# Nanobody mutations against ribonuclease VapC

The target is a bacterial ribonuclease, VapC: MIVVDTNVLVRLLVDDPGSGEQVRTARTRVKHAKQVFVPQVVQAETVWVLESAYGLDKTTIISILEHLARNQAFVLQHEASHQKALSAYRKGSADFADYLIWAQCEAAGHPLLTFDRRLARTAGVIGLGP

The starting binder is a nanobody, numbered sequentially along its chain: QVQLQESGGGLVQPGGSLRLSCAASGRTFSFFSMSWFRQAPGKEREFVAVALPSGGRTFYADSVQGRFTVSRDDAKNTVYLQMNSLKPEDTAVYYCAIGLALLWDLEPLYWGQGTQVTVSA

Modelled complex:
Amino acid sequence: MIVVDTNVLVRLLVDDPGSGEQVRTARTRVKHAKQVFVPQVVQAETVWVLESAYGLDKTTIISILEHLARNQAFVLQHEASHQKALSAYRKGSADFADYLIWAQCEAAGHPLLTFDRRLARTAGVIGLGP
Amino acid sequence: QVQLQESGGGLVQPGGSLRLSCAASGRTFSFFSMSWFRQAPGKEREFVAVALPSGGRTFYADSVQGRFTVSRDDAKNTVYLQMNSLKPEDTAVYYCAIGLALLWDLEPLYWGQGTQVTVSA
Repeated sequence: MIVVDTNVLVRLLVDDPGSGEQVRTARTRVKHAKQVFVPQVVQAETVWVLESAYGLDKTTIISILEHLARNQAFVLQHEASHQKALSAYRKGSADFADYLIWAQCEAAGHPLLTFDRRLARTAGVIGLGP
Repeated sequence: QVQLQESGGGLVQPGGSLRLSCAASGRTFSFFSMSWFRQAPGKEREFVAVALPSGGRTFYADSVQGRFTVSRDDAKNTVYLQMNSLKPEDTAVYYCAIGLALLWDLEPLYWGQGTQVTVSA
């Protein structure tokens, strides 16, 4: 089992024509490993990079997240929280990272405070308003 | 619901040609790899060819290099396999698959139902 950082994972998820030998090497290493561990912070950062650097739309990002969750070669840190966050992300308009925070708070049995009106619509979240 | 539908299989003589198509429905896959695998009776499923996402490259198994050409039409959400100079050893069920861009053969998430290609005299 190997662990990938955000840059490695993103370079394998998006075919960038400027990608060089480093991407080929990363692909070979990932294929050789039986499983790839994805830290939850990498899950959150990956979505941010796909949105802000590559301009992928939400529907495409959801499809990528679904592939990561269902593909047995990937071991997602806090998989239950990832699934819960993905379900909320499909329905809501807050950032995926916010739903990961929410899912971890729910799993720990702690309320989440937010100034974000979009996130405050989520069950168990306390909106602080302006 | 994601569905993959292959078509274009059939019976052909050695040296002949076939063109396979696979239409995807349920969502757009322009950022995903689209690939072909095949499985002969009693054998494991093997990689044949992949078309990488938009502006991407193609890769082929050694056994089909120079004879097969994979292409994709993202507007139609469809991948094609042009098979030329067919040999009896190309006889198999051909499957299309959708996977992560540069990890196309690391457990593709969606598979078609397959189309039979038979090459015999």

All structures and outcomes here are model predictions, and none has been checked by experiment.

## Step 1: F32A

The starting design is the first template, the best design so far against which a mutation is judged. Its F32, in CDR1, lies against the target's S63, I64 and H67. With alanine here, the design ranks lower. No reliable binding mode emerges, probably because a methyl group cannot cover the helix surface that the ring did.

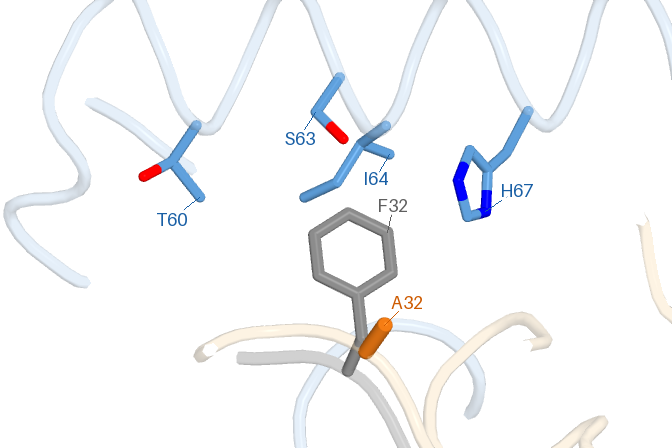
F32A beside target T60, S63, I64 and H67, with the old side chain gray, the new one orange and the target's residues blue. Throughout, dashed lines are the polar contacts of just the one model drawn; the description keeps to bonds found in a majority of the models.

## Step 2: L109D

In CDR3, L109 rests on target H67 and R70. Aspartate comes out behind in the prediction, and the binder cannot be placed with confidence. Although R70 might seem a natural partner, a carboxylate is costly to desolvate and could be repelled by the target's nearby E66.

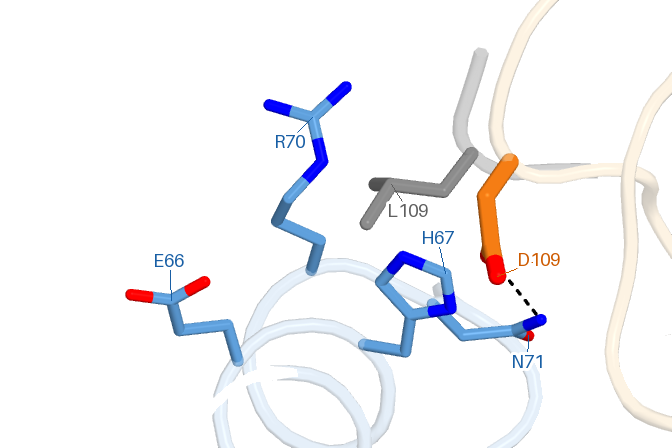
L109D with target E66, H67, R70 and N71.

## Step 3: F32I

Isoleucine replaces the F32 ring that covers target S63, I64 and H67. The design ranks far worse, with no dependable pose. Together with alanine, this suggests that the site needs a broad, flat side chain and that hydrophobicity alone is insufficient.

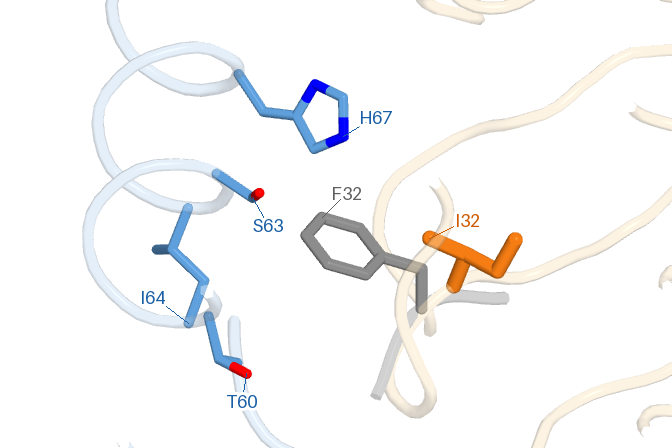
F32I with target T60, S63, I64 and H67.

## Step 4: L102Q

L102, in CDR3, touches target L12, D15 and V23, while its backbone hydrogen-bonds to target L12 and R27. The glutamine variant is expected to be a stronger binder and becomes the template.

Q102 keeps those backbone bonds and the contacts with L12 and V23, and adds hydrogen bonds to the target's D15 and V14 backbone. An amide on a flexible stem seems to suit this partly polar site. Further along the loop, binder E107 trades target Q72 for N71.

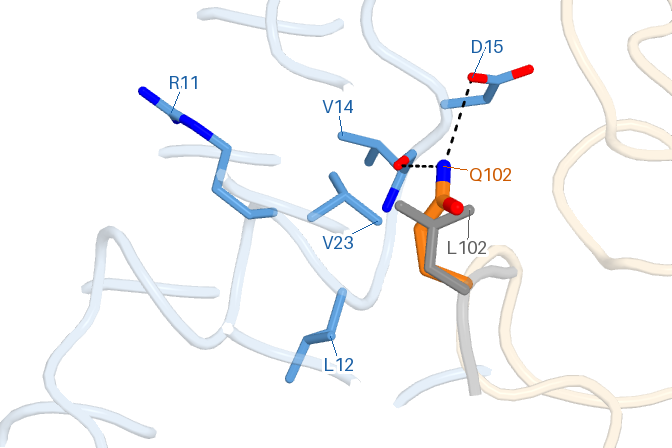
L102Q with target R11, L12, V14, D15 and V23.

## Step 5: Y110T

The template's Y110, at the end of CDR3, leans on target H67. On changing it to threonine, the modelled interface deteriorates. T110 finds no lasting partner, binder L106 and E107 lose their links to target N71, and binder L109 leaves target R70. The cost may lie in this wider loosening of the loop.

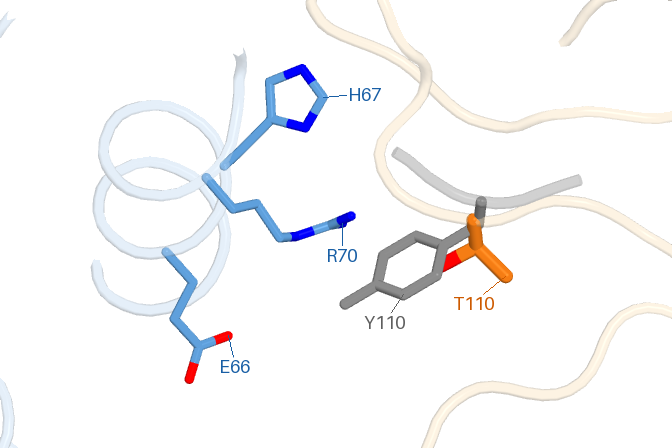
Y110T with target E66, H67 and R70.

## Step 6: R27G

The binder's R27, in CDR1, forms a hydrogen bond with target S63 and a salt bridge with target E66. Glycine ranks about the same, so the template stays. Both interactions vanish, as does the bond from binder Q102 to target D15, so none appears essential. Exposed polar pairs often gain little over contact with water.

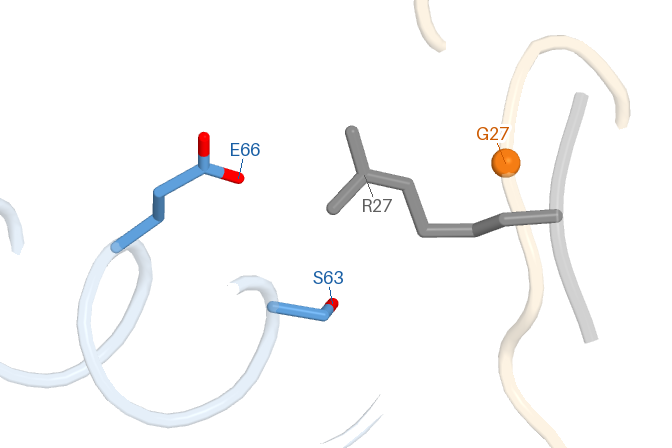
Binder mutation R27G with target S63 and E66.

## Step 7: Q102I

Q102 sits against target L12 and V23 and hydrogen-bonds to L12, V14, D15 and R27 of the target. Isoleucine comes out far behind, and the model settles on no trustworthy complex. Since leucine was accommodated, loss of the amide is unlikely to be the whole reason. Branching next to the backbone may disturb the main-chain bonds that leucine and glutamine share.

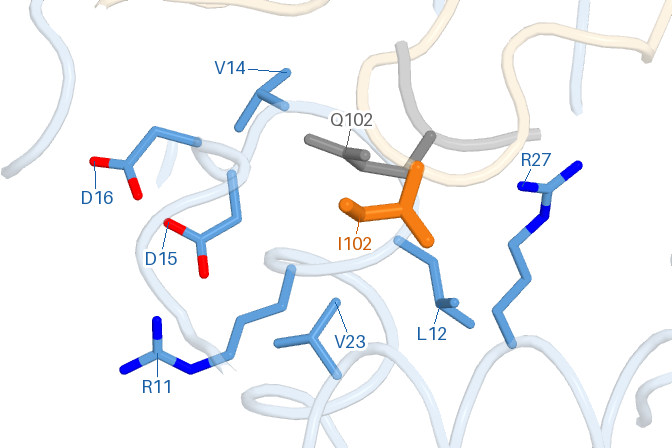
Q102I with target R11, L12, V14, D15, D16, V23 and R27.

## Step 8: L109Q

L109, which contacts target H67 and R70, now becomes glutamine. The prediction is essentially level, and leucine is retained. Q109 stays against H67 and hydrogen-bonds to its backbone. Polarity is thus tolerated, which points to charge or shorter reach as aspartate's problem.

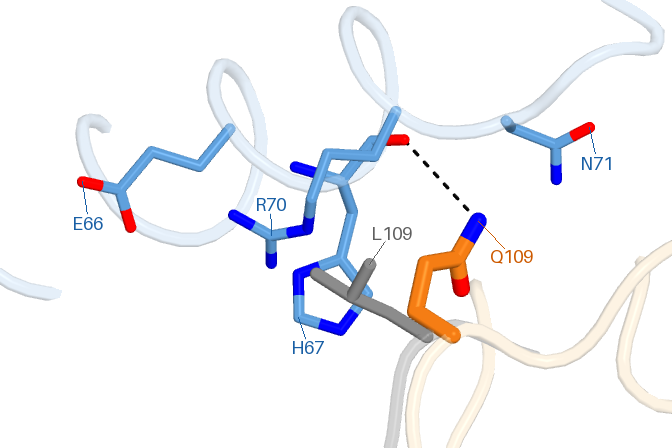
L109Q with target E66, H67, R70 and N71.

## Step 9: Y110F

Phenylalanine removes the hydroxyl from Y110, the ring beside target H67. The rank hardly changes, and the mutation is not carried forward.

The pose nevertheless shifts, bringing F110 against target T60 and S63. Binder F31 leaves target T60 for V14 and Y54 and forms a backbone bond with D15, while binder R27 parts from target S63 and E66. These gains and losses apparently balance.

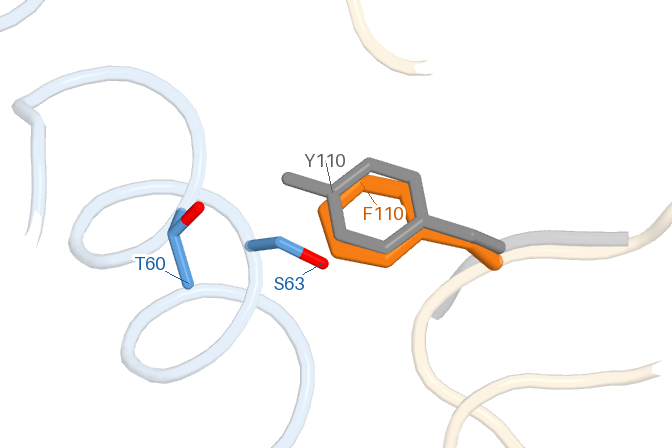
Y110F with target T60 and S63, the old binder laid onto the new pose.

## Step 10: S54F

S54, in CDR2, only grazes target D15. Phenylalanine here is predicted to make a weaker binder. The ring gains no stable contact, and the salt bridge between binder R57 and target D15 disappears. A bulky nonpolar group seems to disturb this polar edge without offering anything in return.

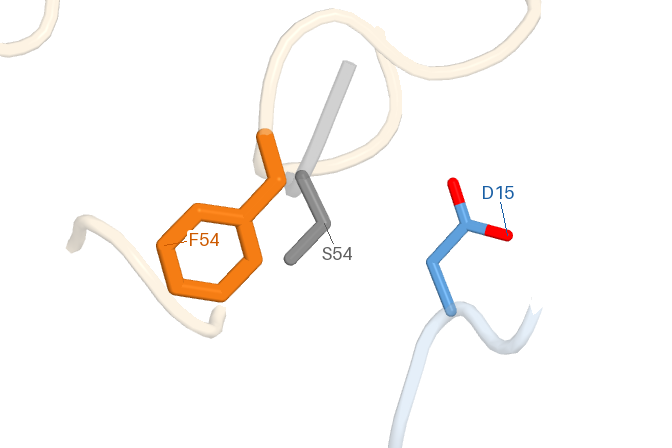
S54F with target D15.

## Step 11: L103Y

L103, in CDR3, nestles among target L12, V30 and F74. The tyrosine variant ranks much lower and has no convincing docked arrangement. This hydrophobic recess is probably too tight for the ring, or unable to satisfy its hydroxyl.

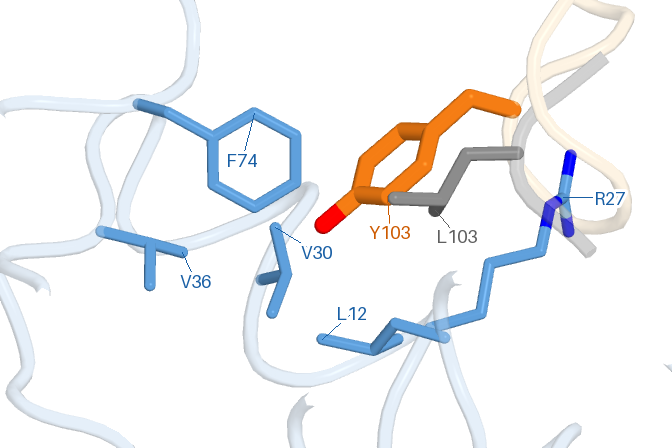
L103Y with target L12, R27, V30, V36 and F74.

## Step 12: L100Y

Another CDR3 leucine, L100, meets target L13, H67 and F74. With tyrosine, the modelled interface improves greatly, and this design becomes the template.

Y100 keeps those partners, reaches target I64 and hydrogen-bonds to H67. The pose shifts much as in step 9, with binder F31 moving to target V14, D15 and Y54 and binder R27 leaving S63 and E66. That movement brought no gain earlier, so the benefit likely comes from tyrosine filling its pocket and finding a polar partner.

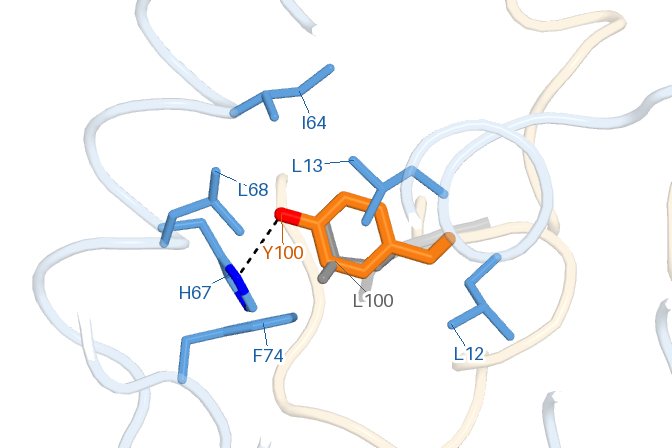
L100Y with target L12, L13, I64, H67, L68 and F74.

## Step 13: Y100K

Lysine takes the place of Y100, which contacts target L13, I64 and F74 and hydrogen-bonds to H67. The design falls far behind in the prediction, and its placement is uncertain. Burying a charge among mostly nonpolar residues is a plausible cause.

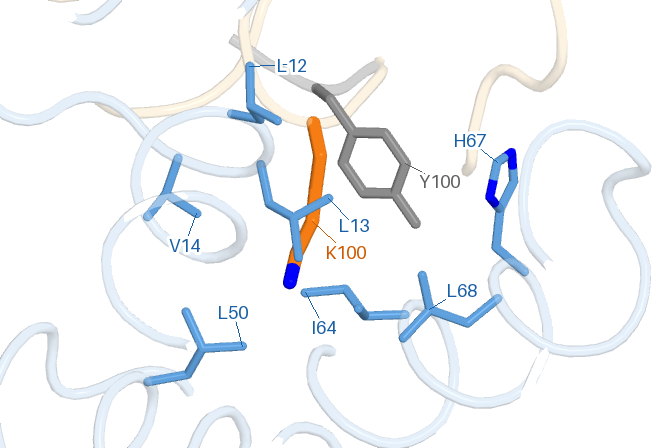
Y100K laid onto the template's pose, with target L12, L13, V14, L50, I64, H67 and L68.

## Step 14: Y110S

In the current template, Y110 touches target S63 and hydrogen-bonds to it. Serine ranks roughly level, leaving the template unchanged. S110 makes no persistent contact, and binder R57 moves away from the like-charged target R24. The ring seems dispensable in this pose, perhaps because Y100 now steadies the loop. Threonine was tried on a different template, so the two results are not directly comparable.

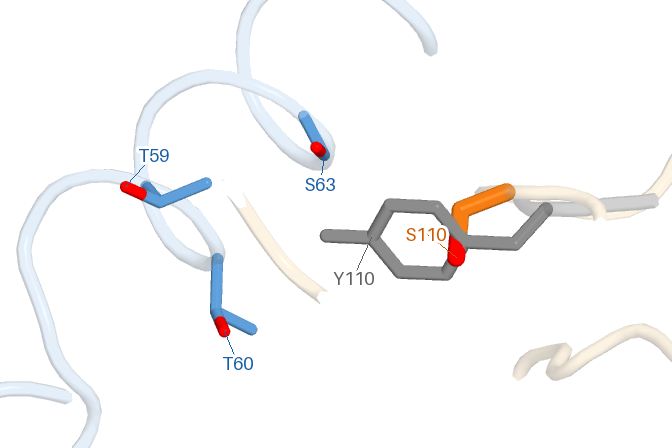
Y110S with target T59, T60 and S63.

## Step 15: P53M

P53, in CDR2, lies against target D15. Methionine ranks worse. It touches both D15 and D16 of the target, but binder L103 loses target F74. The added contact pairs a nonpolar chain with acidic residues, and may not make up for the lost rigidity of proline.

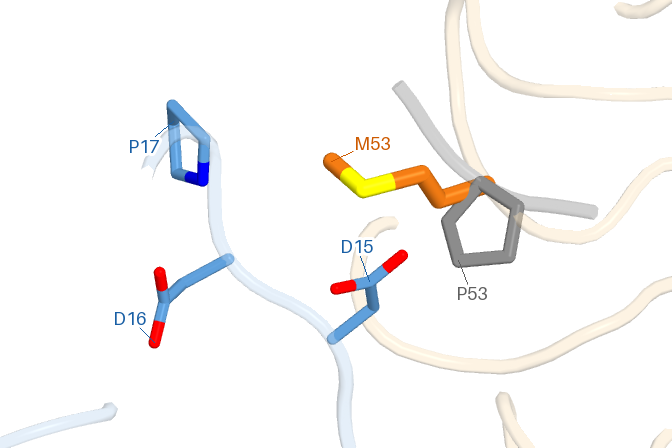
P53M with target D15, D16 and P17.

## Step 16: Y100H

Histidine puts a smaller ring at Y100, among target L13, I64, H67 and F74. This variant is expected to be a much weaker binder. H100 contacts target L13, H67 and L68 but loses I64, F74 and the hydrogen bond, and binder R27 and F31 return to their earlier partners. The ring is probably too short and polar to span the pocket.

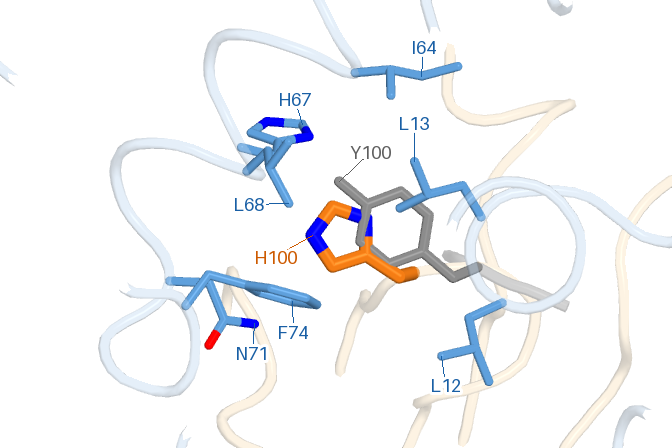
Y100H with target L12, L13, I64, H67, L68, N71 and F74.

## Step 17: D105L

D105, in CDR3, forms salt bridges with the target's R27 and K31. With leucine, the modelled interface deteriorates sharply. L105 has no steady partner, binder Q102 loses its backbone bond to target R27, and binder L103 slips from target F74. Unlike the salt bridge removed in step 6, these seem to hold the neighbouring loop in place.

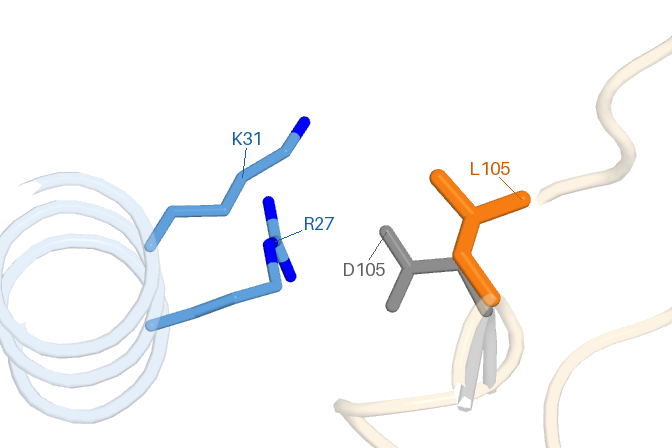
D105L with target R27 and K31.

## Step 18: Y100R

Arginine replaces Y100, the residue bonded to target H67 and flanked by L13, I64 and F74. It ranks far lower, with no credible pose. As with lysine, length and hydrogen-bonding capacity apparently cannot offset a charge in this pocket.

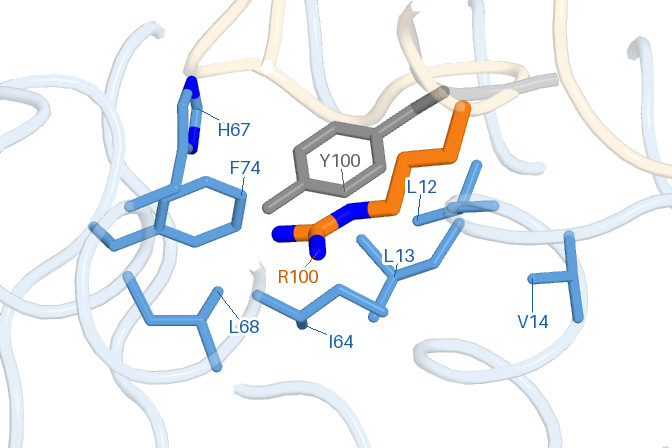
Y100R laid onto the template's pose, with target L12, L13, V14, I64, H67, L68 and F74.

## The resulting design

The best design is L100Y/L102Q, which ranks far higher than the start and has a confidently predicted interface: QVQLQESGGGLVQPGGSLRLSCAASGRTFSFFSMSWFRQAPGKEREFVAVALPSGGRTFYADSVQGRFTVSRDDAKNTVYLQMNSLKPEDTAVYYCAIGYAQLWDLEPLYWGQGTQVTVSA

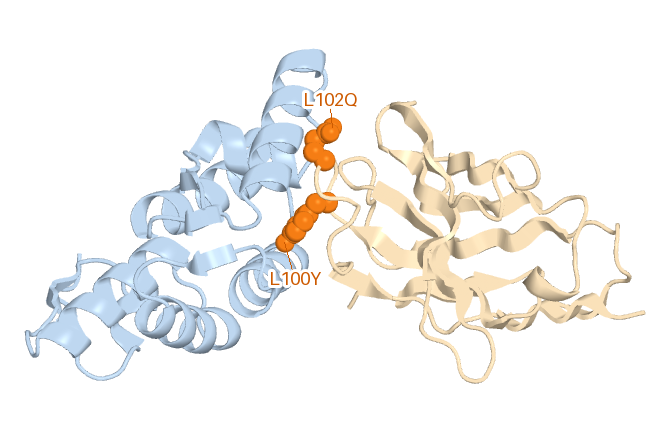
The whole final complex, with the target pale blue, the binder pale orange and the side chains that differ from the start as orange spheres.

## What VapC wants from a binder

The predictions favor an interface carried by CDR3. Binder position 100 prefers tyrosine, a large neutral ring that spans target L13, I64 and F74 and bonds to H67. Position 102 prefers glutamine, though its side-chain hydrogen bonds are absent from the final model, leaving the reason uncertain. Leucine suits 103, against target L12 and F74, and aspartate suits 105, facing target R27 and K31. Backbone bonds from binder residues 101 to 103 tie the loop to target L12 and L13.

Outside CDR3, the models favor phenylalanine at 32, which ends up against target V14, L56, T60 and I64, and the original proline and serine at 53 and 54 beside target D15. Binder positions 27, 109 and 110 are more forgiving, although tolerance at 110 may depend on the template.

The predictions argue against positive charge or histidine at 100, isoleucine at 102, tyrosine at 103, loss of the acid at 105, aspartate at 109, loss of the ring at 32, and bulky nonpolar residues at 53 or 54.